An isoleucine on a surface strand of the putative type IV pilus assembly protein PilZ from Desulfobacterales offers a hydrophobic foothold to a 124-residue nanobody. All structures and outcomes here are computed rather than measured, with the effect of each sequence change inferred from a predicted complex.

Target sequence: MRPDERRKYPRIKTDNLMSYACTDDTGQELNQGIGTALDISQGGLLLESHSPIEAKKILLTFIDPDNEFFEINGEIAYCKEIKTGMFQTGIRFSENNKNIRKAIVSIVKTYNVQKQSEK

Starting nanobody: QVQLQESGGGLVQAGGSLRLSCAASGRIDNIDFMGWFRQAPGKEREFVAAIMWRGDGGYDADSVKGRFAISRDNAKNTVYLQMNSLKPEDTAVYYCAAFDIVRSSSGKKASIYWGQGTQVTVSS

Co-folded model of the target and the binder:
């Protein structure tokens, strides 16, 4: 995510569980973990985790409660510690694919139901 | 071939506490992480909390942050959800889930294993 640039796609607030695996340029896995997506768009997402993510590439697995997994390849734009032991990582998607759209559809459905119940 | 058995649900007054348990059995060696989801009447199933089965870290949804805590006991193959300061909005069926995420060249898909669910009802 590049906060000083105008976004091409709107961001959708979310609170979705993500699994991730970081890789080097040769495809070797460096580490993996879990976190939550705080927002998502067709171009990227913001991931919150308990560990810093110090890699160039990341494979994200979006976990749909309806038992579907959506794998999304991304590149790390920045990683910032927002408080002790909590990190937010901006991720730019490597290419537009249908898995990104499927993930967004799933999040939009959940967000609309959640917003109605908060009334 | 993973089987999950939830327990600990029930009726509790607002402000009260419950502890959910989820015991895993079967082929659990490949489980990467476990978690809890919930579904209230008329709503979609939503994420509550998850924990790495090995290694560091658990995560809570914003709606339960500070009130719920996930933990695990690997010797008993069990994950727990401690629920404090319960609100009527927490009323739901709570499902345990186990995640076997395979990223091999074999093309094997990731798998979610679900429990049957346990009802939590929080009265005013």
């Amino acid at each position: 995510m590049r906060p000083d640039e105008r976004r091409k796609y709107p961001r959708i607030k979310t609170d979705n569980l993500m699994s991730y695996a970081c890789t080097d340029d040769t495809g070797q896995e460096l580490n993996q973990g879990i976190g939550t997506a705080l927002d998502i768009s067709q171009g990227g997402l913001l991931l919150e985790s308990h560990s810093p993510i110090e890699a160039k590439k990341i494979l994200l697995t979006f976990i749909d409660p309806d038992n579907e997994f959506f794998e999304i390849n991304g590149e790390i734009a920045y990683c910032k510690e927002i408080k002790t032991g909590m990190f937010q990582t901006g991720i730019r998607f490597s290419e537009n694919n249908k898995n990104i759209r499927k993930a967004i559809v799933s999040i939009v459905k959940t967000y609309n139901v959640q917003k109605q119940s908060e009334k | 071939q993973v089987q999950l058995q939830e327990s600990g649900g029930g009726l509790v007054q607002a402000g009260g506490s419950l502890r959910l348990s989820c015991a895993a059995s079967g082929r659990i060696d490949n489980i990467d992480f476990m978690g809890w989801f919930r579904q209230a009447p008329g709503k979609e199933r939503e994420f509550v909390a998850a924990i790495m089965w090995r290694g560091d870290g658990g995560y809570d949804a914003d709606s339960v942050k500070g009130r719920f805590a996930i933990s695990r006991d690997n010797a008993k193959n069990t994950v727990y959800l401690q629920m404090n300061s319960l609100k009527p909005e927490d009323t739901a069926v709570y499902y345990c889930a186990a995640f076997d995420i395979v990223r091999s060249s074999s093309g094997k898909k990731a798998s979610i294993y679900w429990g049957q669910g346990t009802q939590v009802t929080v009265s005013s």

Numbering is sequential along each chain, not by an antibody scheme, and residues are the binder's unless assigned to the target. Initially, Phe33 (CDR1), Met52 and Tyr59 (both CDR2) surround that isoleucine, target Ile34, while Phe99, Ala110 and Ile112 (CDR3) meet target Phe69. Each design derives from the best so far, called the reference.

The first design changes isoleucine 51 to leucine and alanine 110 to isoleucine; predicted affinity falls far below the reference. Ile51 only grazes target Ile34, whereas Ala110 rests against target Phe69. A larger side chain might crowd that ring, but the mutant cannot be placed reliably enough to tell.

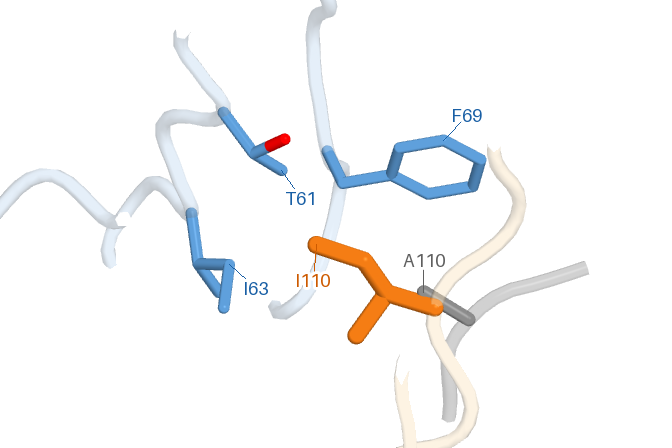
Alanine 110 to isoleucine, with the old side chain gray, the new one orange, and target Thr61, Ile63 and Phe69 blue. The close-ups each come from a single predicted structure, whose polar contacts are dashed; a bond that most other predictions lack is treated as absent in the text.

Glycine 57 to glutamate with tyrosine 59 to tryptophan appears highly detrimental to predicted binding. Gly57 is peripheral, but Tyr59 spans target Ile34 to Thr36 and Glu48 to His50. No dependable complex emerges, so a poor fit of the larger ring remains conjecture.

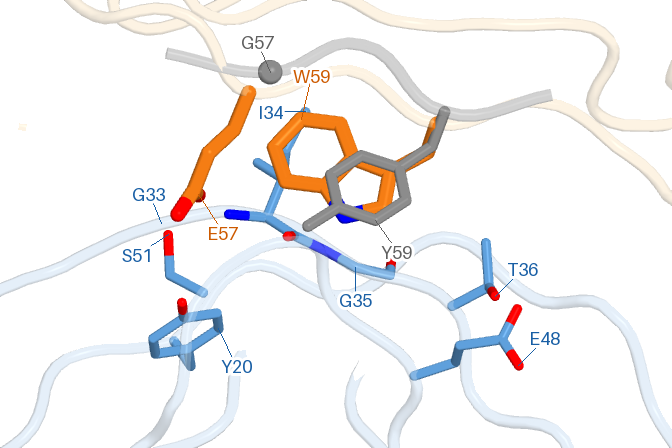
Tyrosine 59 to tryptophan and glycine 57 to glutamate, overlaid on the reference pose near target Ile34, Thr36 and Glu48.

Aspartate 32 to asparagine with phenylalanine 33 to tyrosine leaves modelled binding about unchanged, and the reference stays. Where Asp32 brushes target Gln32, Asn32 hydrogen-bonds to target Ser19. Tyr33 retains packing on target Ser19 and Ile34 but loses Ile63. Lys108 gains a salt bridge to target Glu71 while Arg103 loses its hydrogen bond to target Gln32, so gains and losses plausibly cancel.

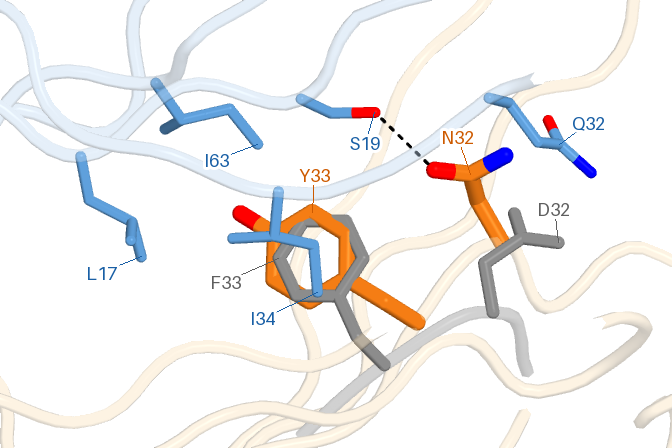
Phenylalanine 33 to tyrosine and aspartate 32 to asparagine, with target Ser19, Gln32, Ile34 and Ile63.

Versus the reference, the design with glycine 58 to glutamine and tyrosine 59 to leucine is predicted to be the weaker binder. Position 58 stays marginal. Leu59 keeps target Ile34 and Gly35 but loses Thr36 and Glu48 to His50, suggesting that a shorter aliphatic side chain cannot bridge both segments.

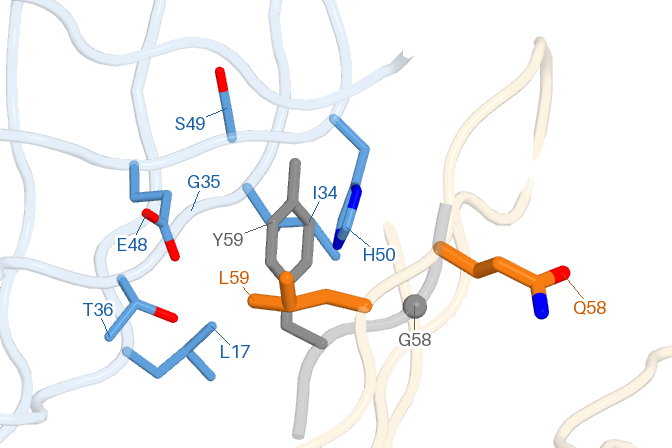
Tyrosine 59 to leucine and glycine 58 to glutamine, with target Ile34, Gly35, Glu48 and His50.

Phenylalanine 99 to asparagine with arginine 103 to lysine leaves the nanobody a much weaker predicted binder. In the reference, Phe99 lies against target Ile63 and Phe69, and Arg103 hydrogen-bonds to target Gln32. A small amide would cover that hydrophobic patch poorly, although the mutant's placement is too uncertain to confirm this.

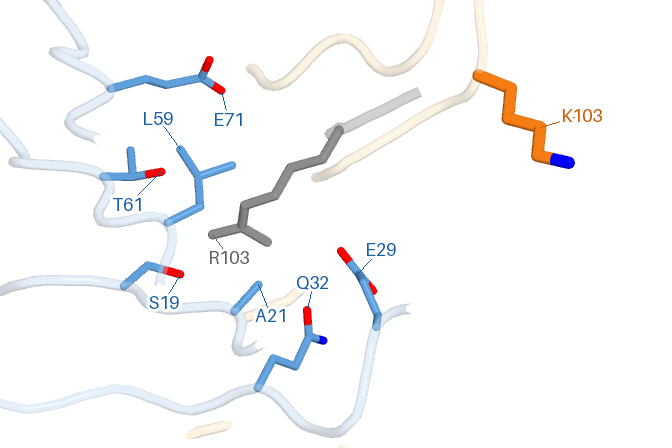
Arginine 103 to lysine, overlaid on the reference pose near target Gln32 and Glu71.

The next design changes tyrosine 59 to arginine and isoleucine 112 to leucine; computed affinity drops steeply from the reference. It replaces a broadly packed ring with a flexible cation and reshapes the side chain against target Asn67 and Phe69. No trustworthy arrangement is found, and the two effects cannot be separated.

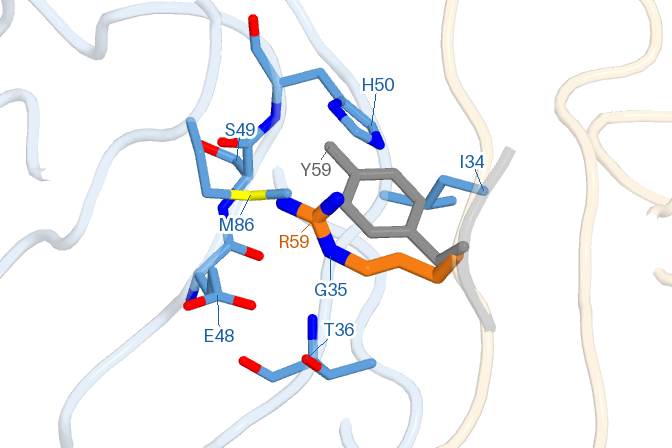
Tyrosine 59 to arginine, overlaid on the reference pose near target Ile34, Glu48 and His50.

Glycine 58 to serine with valine 102 to glutamine appears beneficial to predicted binding, and both enter the reference. Direct contacts do not explain this: before and after, position 58 skims target His50 and position 102 has no lasting partner. Elsewhere, Asp32 gains a hydrogen bond to target Ser19, the Asp60 backbone gains one to target His50, and Ala50 meets target Ile34. Phe47 releases target Thr36, and Arg103 releases target Gln32. The benefit may come from indirect settling of the loops.

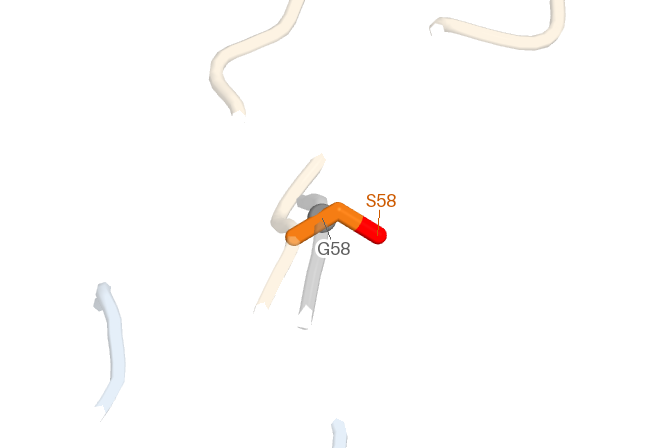
Glycine 58 to serine, with the old binder overlaid on the new pose and no target residue near enough to draw.

Methionine 52 to leucine with arginine 54 to lysine strengthens modelled binding, and both are carried forward. Leu52 covers target Gln32, Gly33 and Ile34 as methionine does, perhaps with less flexibility to lose. Position 54 goes from a glancing contact to a backbone hydrogen bond with target Gln32, and Arg103 gains a salt bridge to target Glu71. Either mutation could be responsible.

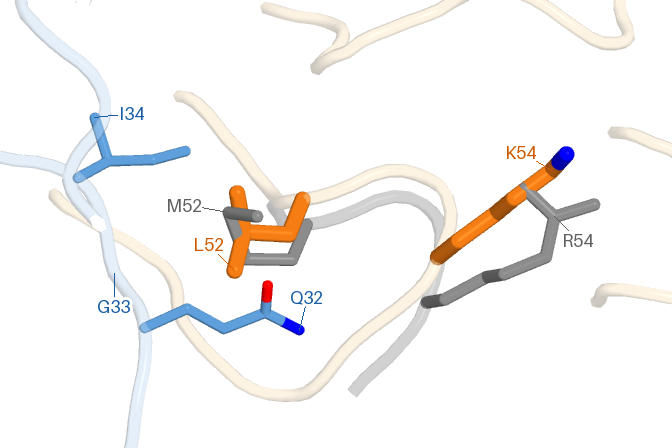
Methionine 52 to leucine and arginine 54 to lysine, with target Gln32, Gly33 and Ile34.

Versus this new reference, leucine 52 to alanine with tyrosine 59 to glutamate is expected to give the weaker binder. Ala52 scarcely reaches target Ile34. Tyr59, which now hydrogen-bonds to target Glu48, gives way to a carboxylate that bonds to target Thr36 and abandons the target's Glu48 to His50 stretch. The nanobody shifts, possibly through lost packing and charge repulsion.

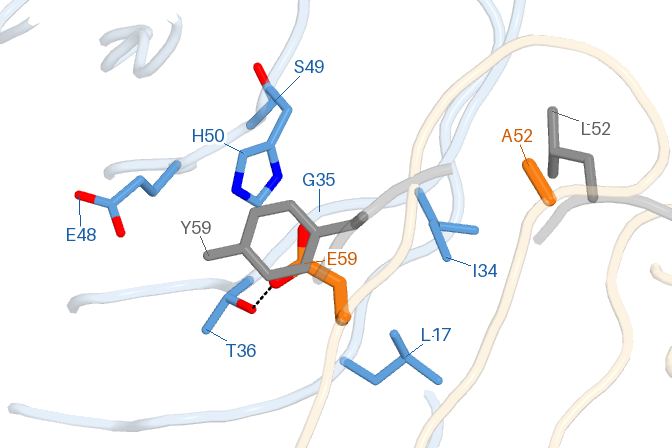
Tyrosine 59 to glutamate and leucine 52 to alanine, with target Ile34, Thr36 and Glu48.

Tyrosine 59 to isoleucine with isoleucine 101 to phenylalanine leaves a far weaker predicted binder. Phe101 adds target Ser19 and Thr61 to the existing contacts with target Ile63 and Phe69, but Ile59 misses target Glu48 to His50. The binder moves and Asp32 loses its bond to target Ser19, so the added packing apparently fails to compensate.

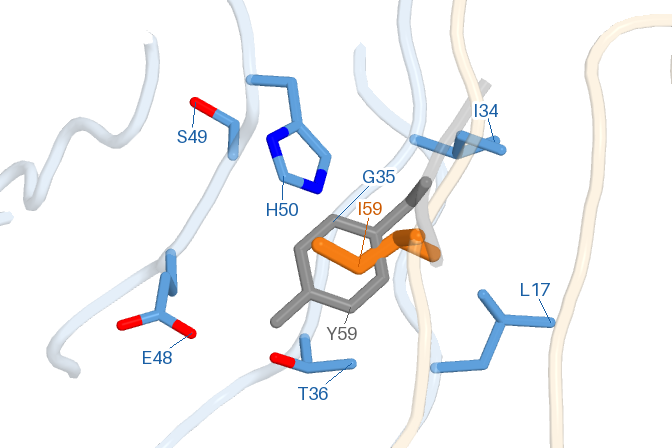
Tyrosine 59 to isoleucine, with target Ile34, Thr36, Glu48 and His50.

Another design changes serine 58 to glutamine and isoleucine 112 to proline; predicted affinity decreases relative to the reference. Position 58 remains peripheral. Ile112 in this reference touches target Ile63 and forms a backbone hydrogen bond with target Asn67. Proline, which lacks an amide hydrogen, instead leans on target Asn67 and Phe69. The complex rearranges, and lost hydrogen bonds at Asp32, Lys54 and Asp60 may add to the cost.

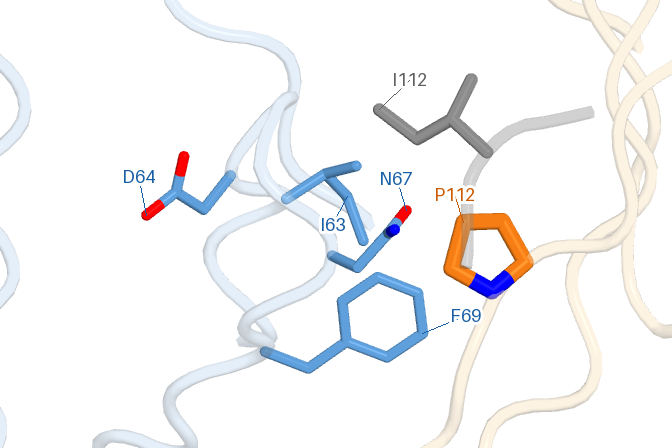
Isoleucine 112 to proline, with target Ile63, Asn67 and Phe69.

Serine 58 to alanine with isoleucine 112 to phenylalanine appears detrimental to computed binding. Ala58 still just brushes target His50, while Phe112 keeps target Ile63 but loses the bond to target Asn67. Lys65 also disengages from target His50 and Gly85, and Ile101 from target Ile63, suggesting a disturbance beyond the mutated sites.

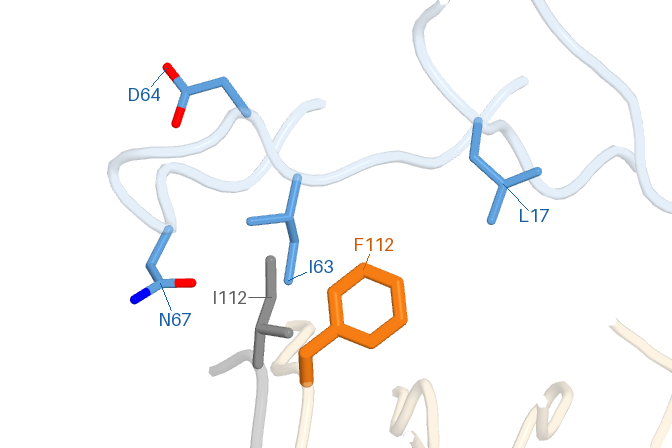
Isoleucine 112 to phenylalanine, with target Ile63, Asp64 and Asn67.

Aspartate 32 to tryptophan with isoleucine 51 to threonine greatly weakens predicted binding. Trp32 preserves the hydrogen bond to target Ser19 and spreads over target Thr61, Ile63 and Phe69, while position 51 stays marginal. However, Ile101 loses target Ile63 and Ala50 loses target Ile34. The indole may displace its neighbours, or threonine may loosen the support beneath CDR2.

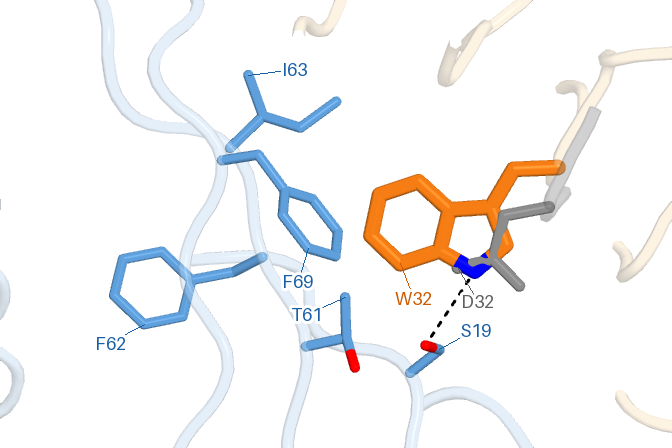
Aspartate 32 to tryptophan, with target Ser19, Thr61, Ile63 and Phe69.

Versus the reference, leucine 52 to phenylalanine with isoleucine 112 to valine gives by far the weaker modelled binder. A ring may be too bulky where Leu52 meets target Gln32 to Ile34, and valine offers target Ile63 less surface. Both readings are tentative because the mutant's orientation is unresolved.

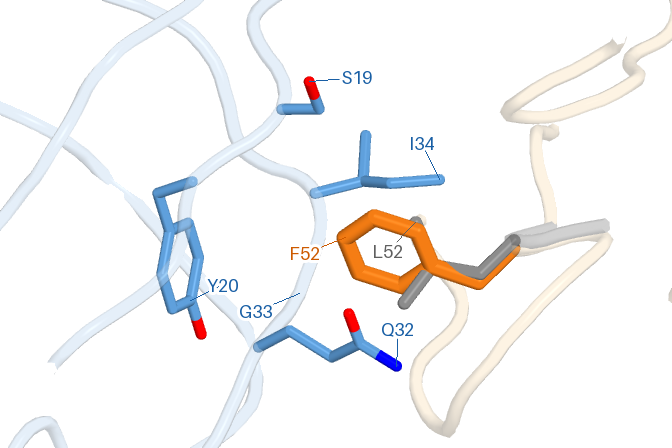
Leucine 52 to phenylalanine, overlaid on the reference pose near target Gln32, Gly33 and Ile34.

Leucine 52 to isoleucine with lysine 54 to arginine leaves the nanobody a much weaker binder in the prediction. Branching nearer the backbone might spoil the fit along target Gln32 to Ile34, and restoring arginine might forfeit the backbone bond to target Gln32. There is no credible docked structure to test either idea.

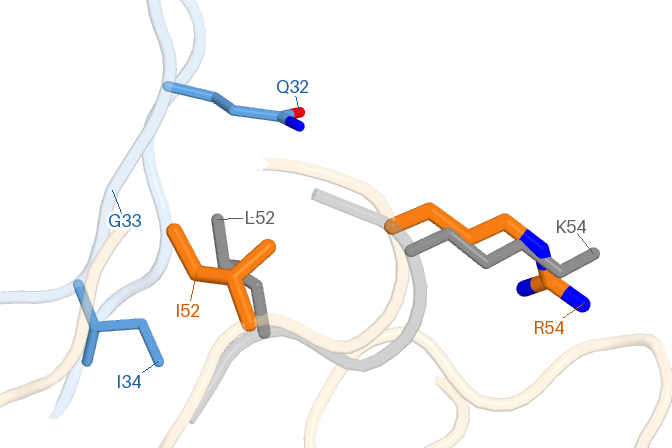
Leucine 52 to isoleucine and lysine 54 to arginine, overlaid on the reference pose near target Gln32, Gly33 and Ile34.

A further design changes tyrosine 59 to glutamate and isoleucine 112 to lysine; expected affinity falls sharply against the reference. Glu59 hydrogen-bonds to target His50 instead of Glu48, and Lys112 trades packing on target Ile63 for bonds to the target backbone at Asp64, Pro65 and Asn67. The binder shifts, breaking backbone bonds at Lys54 and Asp60. The new polar contacts probably do not repay the lost packing and the cost of desolvating charges.

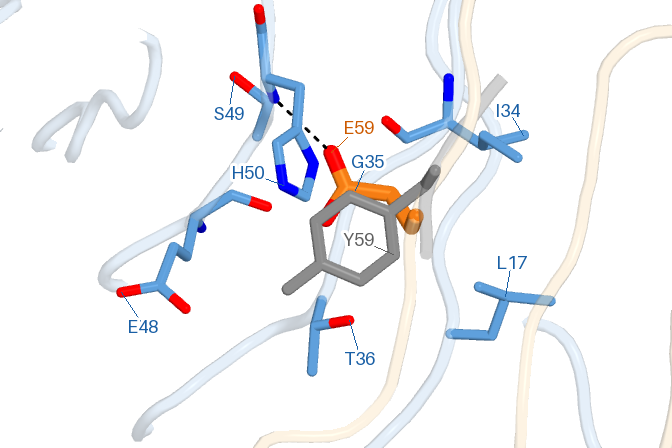
Tyrosine 59 to glutamate, with target Ile34, Glu48, Ser49 and His50.

The best design overall combines methionine 52 to leucine, arginine 54 to lysine, glycine 58 to serine and valine 102 to glutamine. It is predicted to bind far better than the start, with moderate confidence in its interface.

Final sequence: QVQLQESGGGLVQAGGSLRLSCAASGRIDNIDFMGWFRQAPGKEREFVAAILWKGDGSYDADSVKGRFAISRDNAKNTVYLQMNSLKPEDTAVYYCAAFDIQRSSSGKKASIYWGQGTQVTVSS

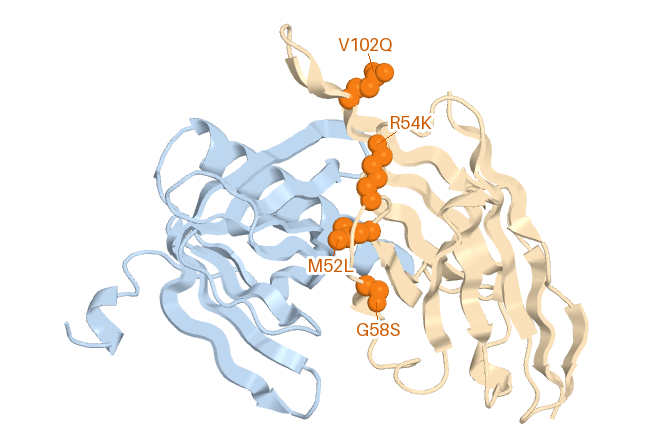
The whole final complex, with the target pale blue, the binder pale orange and side chains that differ from the start as orange spheres.

The predictions favor closely fitted coverage of two hydrophobic areas. Around target Ile34, they favor an aromatic ring at binder position 33, leucine at 52 and tyrosine at 59, whose ring and hydroxyl extend the interface to target Glu48 and His50. Over target Ile63 and Phe69, they favor the nonpolar set of Phe99, Ile101, Ala110 and Ile112. Polar contacts complete the site: Asp32 bonds to target Ser19, the backbones of Lys54, Asp60 and Ile112 bond to target Gln32, His50 and Asn67, and Arg103 and Lys108 pair with target Glu71. Because mutations come in pairs, individual preferences remain inferences. Even so, the predictions argue against replacing Tyr59 or Ile112, placing a tiny, aromatic or beta-branched residue at 52, or adding bulk at 32, 101 or 110.